# Redesigning a minibinder against a HEPN domain-containing protein

The starting design was a 67-residue minibinder that lay with two helices against a largely helical site on a HEPN domain-containing protein from Desulfonatronum. All structures and binding effects described here were computed, not observed in experiments.

Target sequence, possibly one domain of the protein: MILPRLTPKESWMEFIAEGRQFHKTALGGINRPEVFTPEILYNLFAMAMEKYIMGLLMFRKNLPDNHTFQDLVDGLRRMEAQAGEALVASLDEELAGELQALDAFQEICSVEGYARRAPNEEEILKMSRTCTKLREYVEAGLPRESATCAT

Starting binder: MIRRILRALSRYFLRAAETGEPDPALVFRDPETGSVVIEAETAEESVREARKLYRRLWRIFIEEEFR

On the binder's first helix, F13, L14 and A17 covered a patch formed by target F22, T25, N43, L44 and M47, while binder R3 and R7 paired with target E14. The second helix ran from target T37 and E39, past M47 and E50, to a hydrophobic area around F15, M54, M58 and L63. Each variant was made from the running best and compared with it.

## 1. E44M and F66L

Together, E44M and F66L came out level with the starting design in the prediction. Both lay on the second helix. Methionine gave up a hydrogen bond to target T37 and contact with I40, but removed a negative charge beside E39, so these effects may have cancelled. Leucine touched target L63 without reaching M58. Neither was kept.

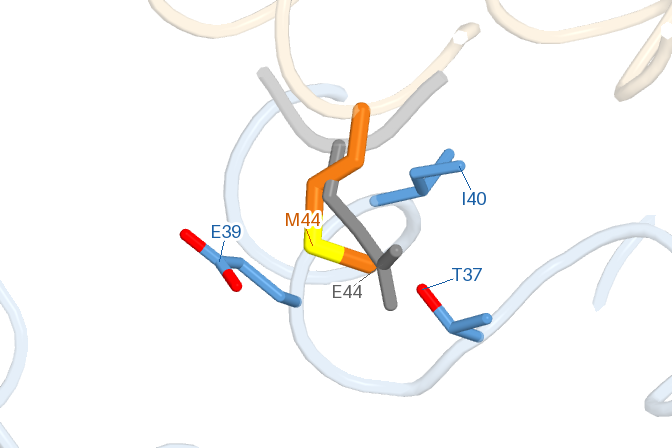
E44M beside target T37, E39 and I40, with the old side chain gray, the new one orange and target residues blue. The close-ups each come from a single predicted structure, whose polar contacts are dashed; some don't hold up in repeat predictions, and the text doesn't count them.

## 2. A17L and F61Q

The variant with A17L and F61Q came out behind in the prediction. On the first helix, leucine added target F36 and I40 to alanine's contact with L44. On the second, glutamine hydrogen-bonded to target S11 but lost phenylalanine's packing against F15. Crowding at 17 or lost hydrophobic cover at 61 could have been responsible.

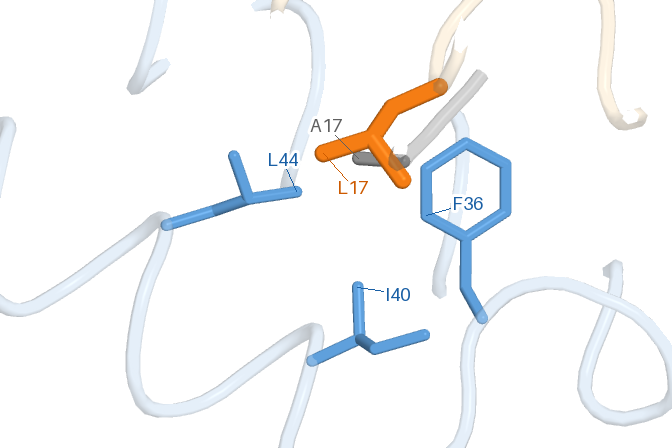
A17L with target F36, I40 and L44.

## 3. L14F

In the prediction, L14F came out behind. This first-helix ring kept leucine's contacts with target F22 and T25 and added Q21, but hydrogen bonds to target T25 and H67 disappeared elsewhere. The extra bulk may have shifted the binder.

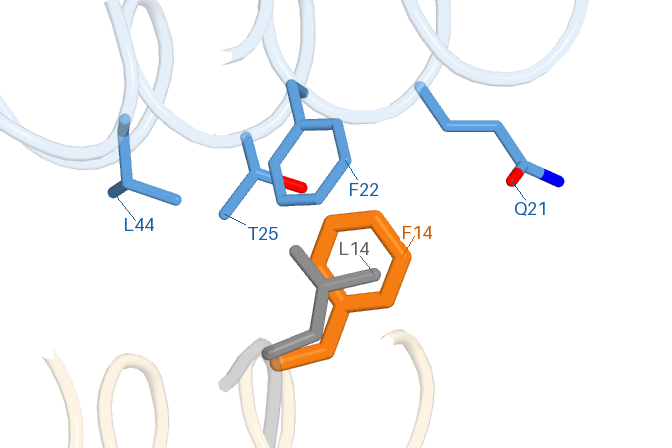
L14F with target Q21, F22, T25 and L44.

## 4. A43N

A43N came out far behind in the prediction. The second-helix alanine had only grazed target I40, and the variant could not be placed reliably. Asparagine is polar and forms helices poorly, which may have mattered, but the contacts offered no explanation.

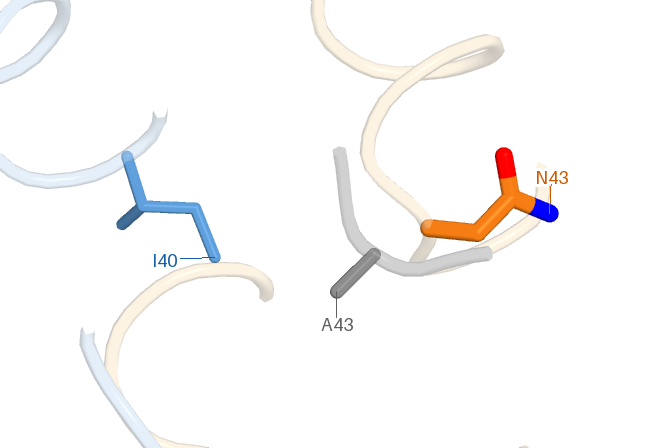
A43N next to target I40.

## 5. K52M and W58G

Combining K52M with W58G left the design behind in the prediction. On the second helix, lysine had merely brushed target C109, whereas tryptophan had rested against F15, M54 and H67. The new binding arrangement was uncertain. Glycine removes hydrophobic surface and loosens helices, making it the likelier, though unproven, cause.

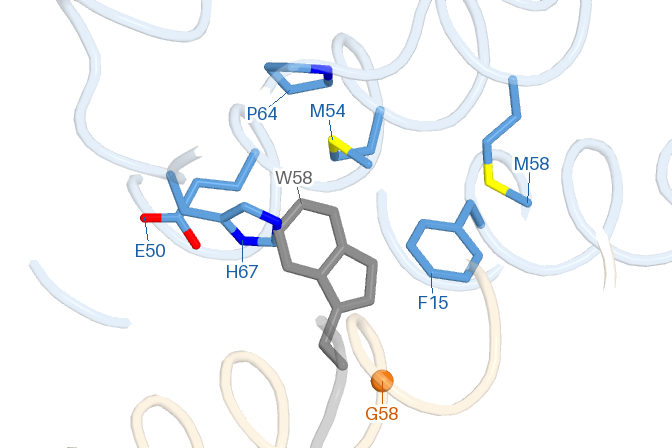
W58G with target F15, E50, M54, M58, P64 and H67.

## 6. S10D

S10D came out ahead in the prediction and became the running best. The first-helix serine had hydrogen-bonded to target E18 and touched F22. Aspartate kept the F22 contact and formed a salt bridge with target K51, which apparently outweighed the lost hydrogen bond and the like charge of E18 nearby.

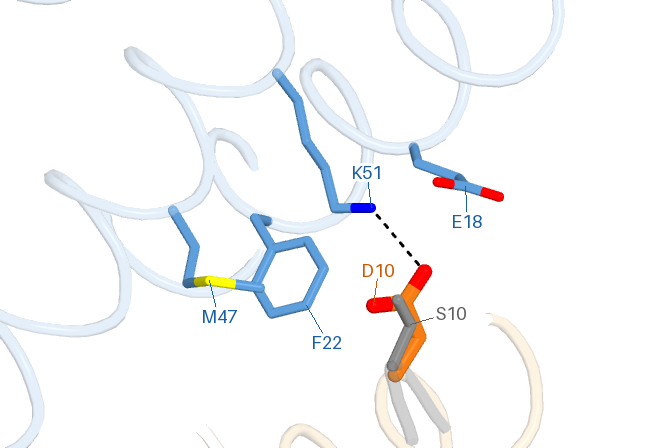
S10D with target E18, F22, M47 and K51.

## 7. E44M and R48H

The prediction put E44M with R48H far behind. Methionine touched target E39 and I40 but lost T37. One turn along the second helix, histidine lay against target C109, and arginine's salt bridge to E39 was gone. Since E44M had been tolerated in the first variant, R48H or the combination was the more probable cause.

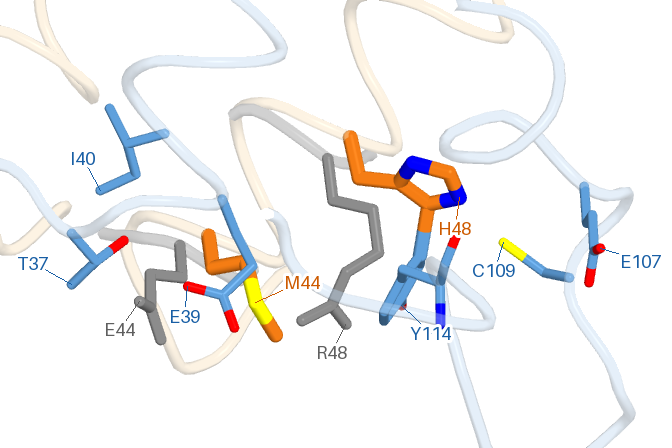
E44M and R48H with target T37, E39, I40, E107, C109 and Y114.

## 8. R51P and K52M

R51P and K52M together came out far behind in the prediction, with no dependable placement. In the middle of the second helix, arginine had hydrogen-bonded to target N43, touched M47 and paired with E50, while lysine had only skimmed E107. Proline could not supply arginine's polar bonds and may also have bent the helix.

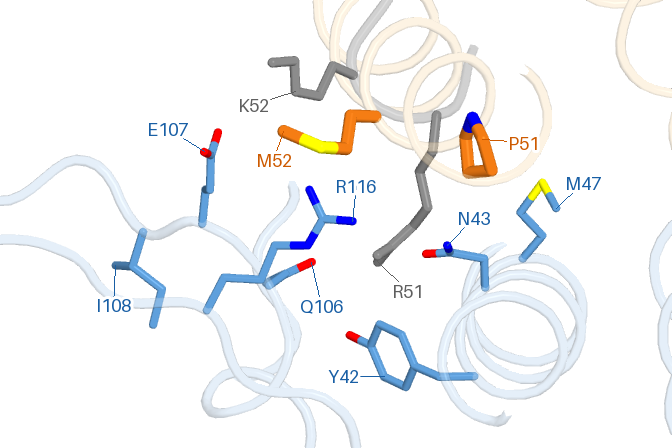
R51P and K52M with target Y42, N43, M47, Q106, E107, I108 and R116.

## 9. L6M

With L6M, the design came out level in the prediction. The first-helix leucine had no lasting target contact, and methionine only just reached target F15, probably too lightly to matter. Leucine stayed.

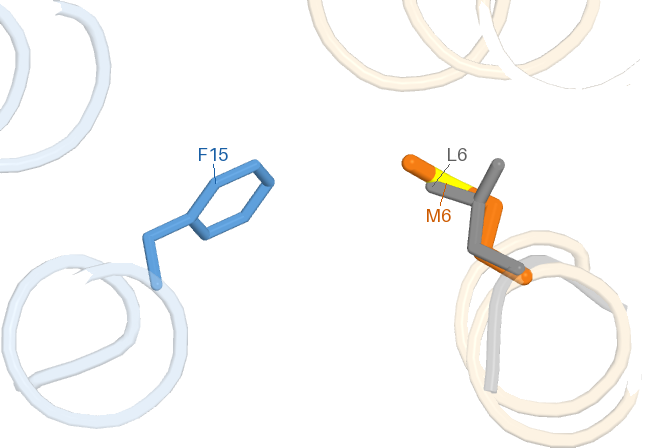
L6M near target F15.

## 10. R51E and F66L

Pairing R51E with F66L put the design far behind in the prediction and left its position on the target uncertain. Glutamate reversed the charge that had paired with target E50, plausibly turning attraction into repulsion. F66L shrank a contact with target L63 but had been tolerated earlier, so suspicion fell mainly on R51E.

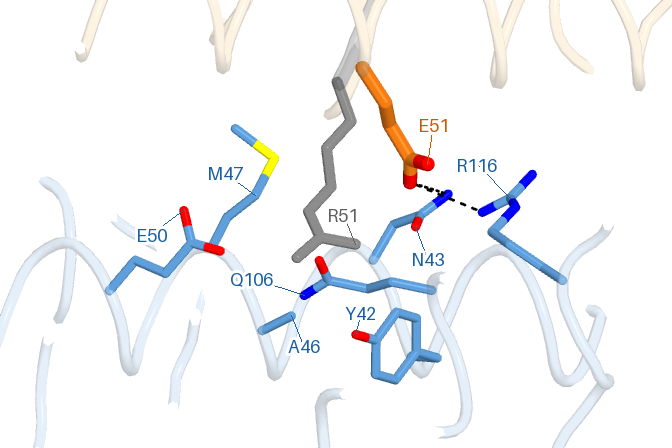
R51E with target Y42, N43, A46, M47, E50, Q106 and R116.

## 11. D10W and W58K

D10W with W58K came out far behind in the prediction, and no reliable complex emerged. The first replacement removed the acid paired with target K51. The second put a charge where tryptophan had covered target F15, E50, M54 and H67, a partly hydrophobic surface. Either could have done the damage.

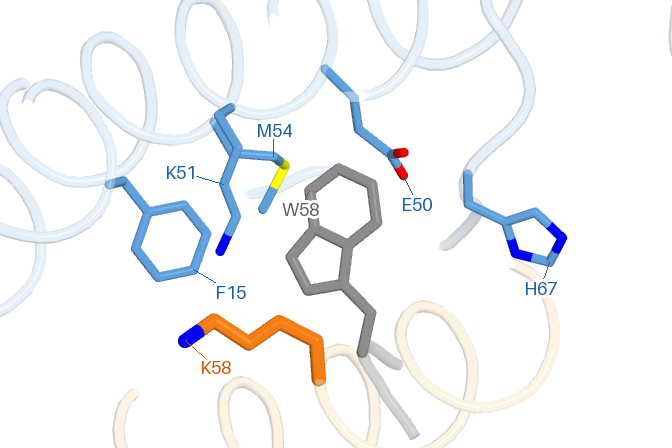
W58K with target F15, E50, K51, M54 and H67.

## 12. A43Q and K52P

The prediction placed A43Q with K52P behind. Glutamine pressed more fully against target I40 than alanine had, while proline lost lysine's faint contact with E107. Elsewhere, binder F13 lost target L44 and binder R51 lost target M47. Proline may have distorted the second helix, though its effect was not isolated.

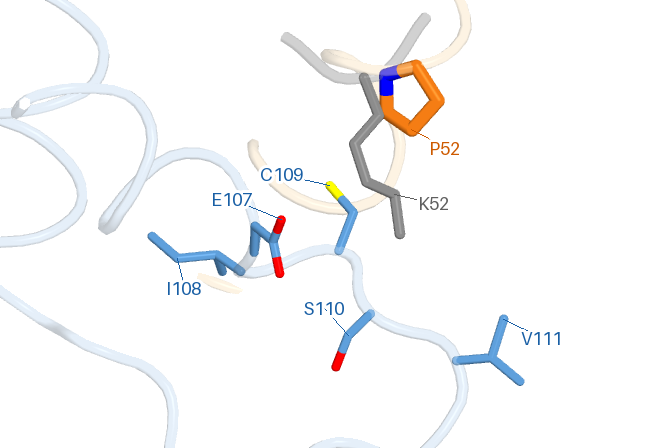
K52P with target E107, I108, C109, S110 and V111.

## 13. R48Y

R48Y came out even with the running best in the prediction and was not kept. Tyrosine exchanged the second helix's salt bridge to target E39 for packing against E39, N43 and R116. Broader contact apparently could stand in for the charge pair.

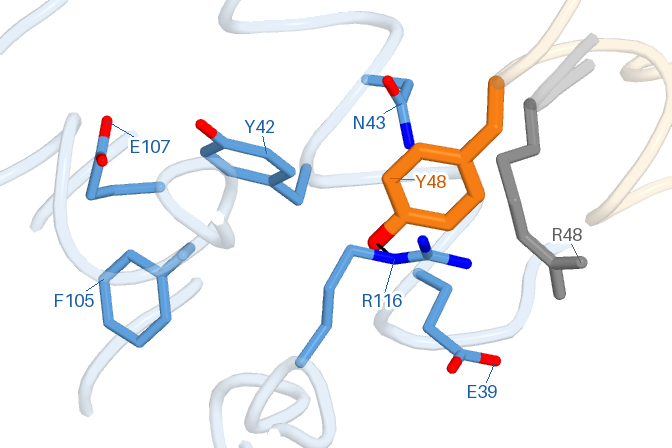
R48Y with target E39, Y42, N43, F105, E107 and R116.

## 14. R3L

R3L came out behind in the prediction. In the running best, this arginine near the start of the first helix only grazed target S11, and leucine settled against target L6. Those contacts did not explain the loss, although arginine's pairing with target E14 in the starting design suggested that its charge was useful.

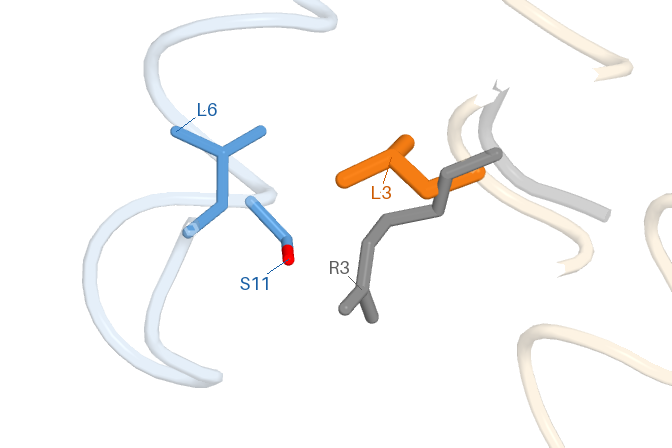
R3L with target L6 and S11.

## 15. W58L

In the prediction, W58L came out ahead, joining S10D in the running best. Leucine kept tryptophan's contacts with target F15 and H67 but dropped E50 and M54. Binder R51 gained a hydrogen bond to target Q106, while binder R55 lost one to H67. A compact hydrophobic side chain may have seated the second helix better, without glycine's flexibility or lysine's charge.

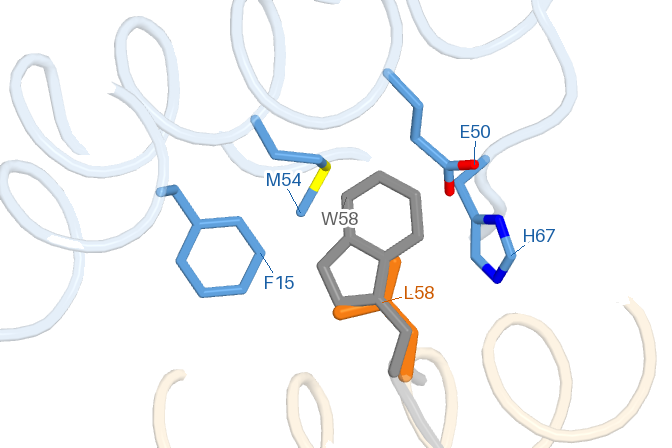
W58L with target F15, E50, M54 and H67.

## 16. K52R

K52R came out level in the prediction, so lysine remained. Both side chains are positive, and neither held a persistent target contact from this second-helix position.

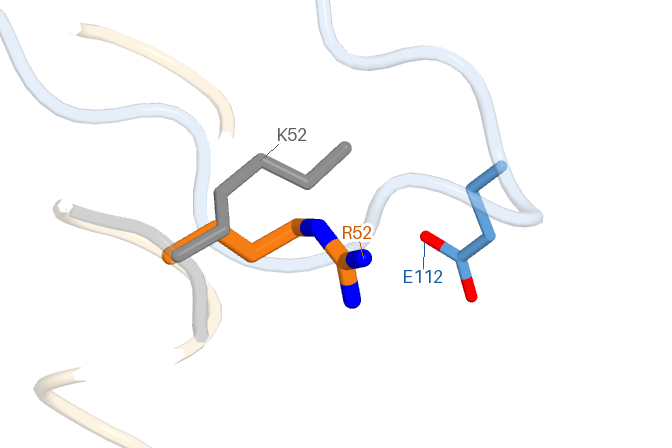
K52R with target E112.

## 17. E44H and Y54R

Together, E44H and Y54R came out far behind in the prediction, without a trustworthy placement. On the second helix, glutamate had hydrogen-bonded to target T37, and tyrosine had lain against target M47 and hydrogen-bonded to K51. Arginine may have been repelled by that lysine, but histidine's share of the loss was unknown.

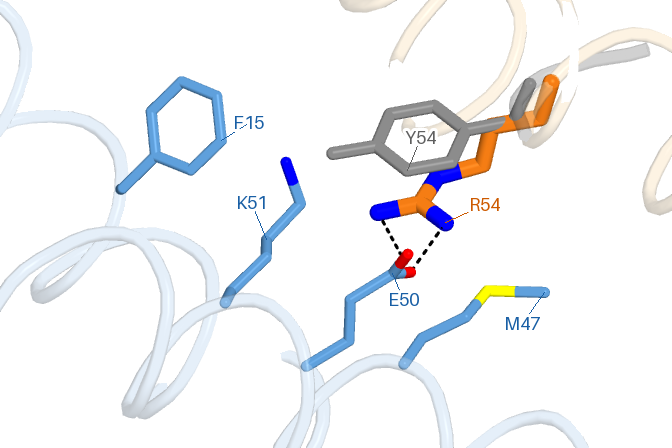
Y54R with target F15, M47, E50 and K51.

## 18. I62V

The prediction left I62V level, and it was not adopted. Late in the second helix, the shorter valine kept target L63 but lost M54. Binder L58 picked up that methionine, perhaps compensating.

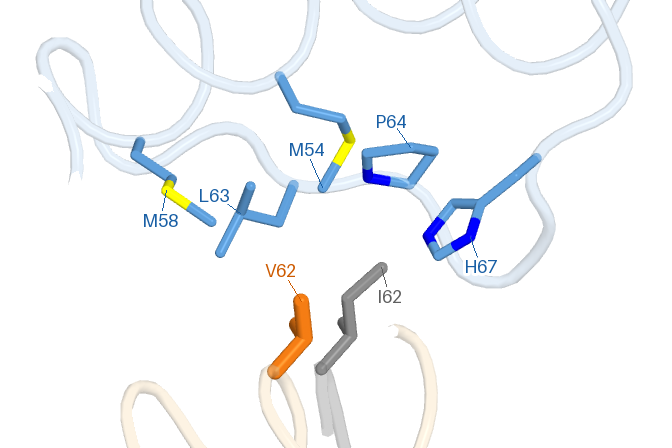
I62V with target M54, M58, L63, P64 and H67.

## 19. S35R and R55L

S35R with R55L came out ahead in the prediction, and both were kept. Loop position 35 made no steady target contact before or after. On the second helix, leucine gave up arginine's hydrogen bond to the backbone of target H67 but nestled against H67 and E50. Binder R48 and K52 gained salt bridges to target E107, while hydrogen bonds to target T25 and Q106 were lost. Its location made R55L the likelier contributor, but neither replacement was tried alone.

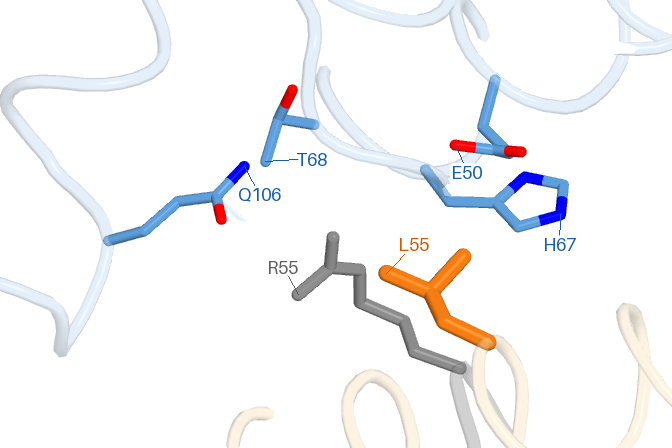
R55L with target E50, H67, T68 and Q106.

## The final design

The best design carried S10D, S35R, R55L and W58L. It came out far ahead of the start in the prediction, with a confidently modelled interface.

Final binder: MIRRILRALDRYFLRAAETGEPDPALVFRDPETGRVVIEAETAEESVREARKLYLRLLRIFIEEEFR

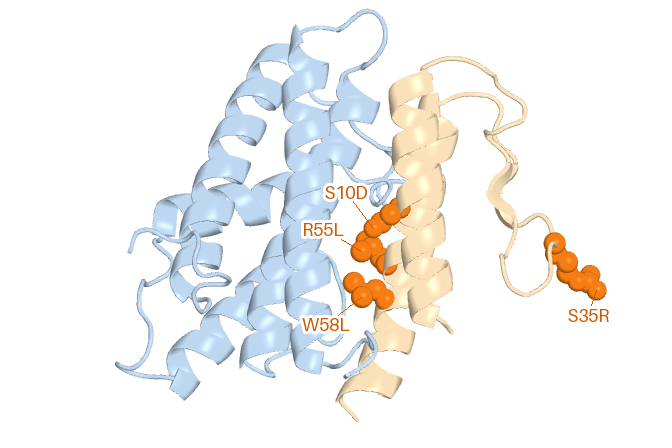
The final complex, with the target pale blue, the binder pale orange and side chains that differ from the start as orange spheres.

On the binder's first helix, the predictions favored an acid at 10 to pair with target K51, and arginine at 3 near target E14. Hydrophobic F13, L14 and A17 carried the contact around target F22 and L44, where phenylalanine at 14 was unfavorable.

On the second helix, they favored leucine at 58 against target F15 and H67 and, less certainly, leucine at 55 against E50 and H67. Hydrophobic residues at 61, 62 and 66 covered target F15, M54 and L63, with valine tolerated at 62. Position 48 accepted arginine or tyrosine beside target E39. Paired replacements suggested keeping binder R51 and Y54 over target M47.

The predictions argued against asparagine at binder position 43 and, from combined replacements only, against proline or glycine within the second helix, an acid at 51, and positive charge at 54 or 58. Reaching more target residues did not in itself improve predicted binding.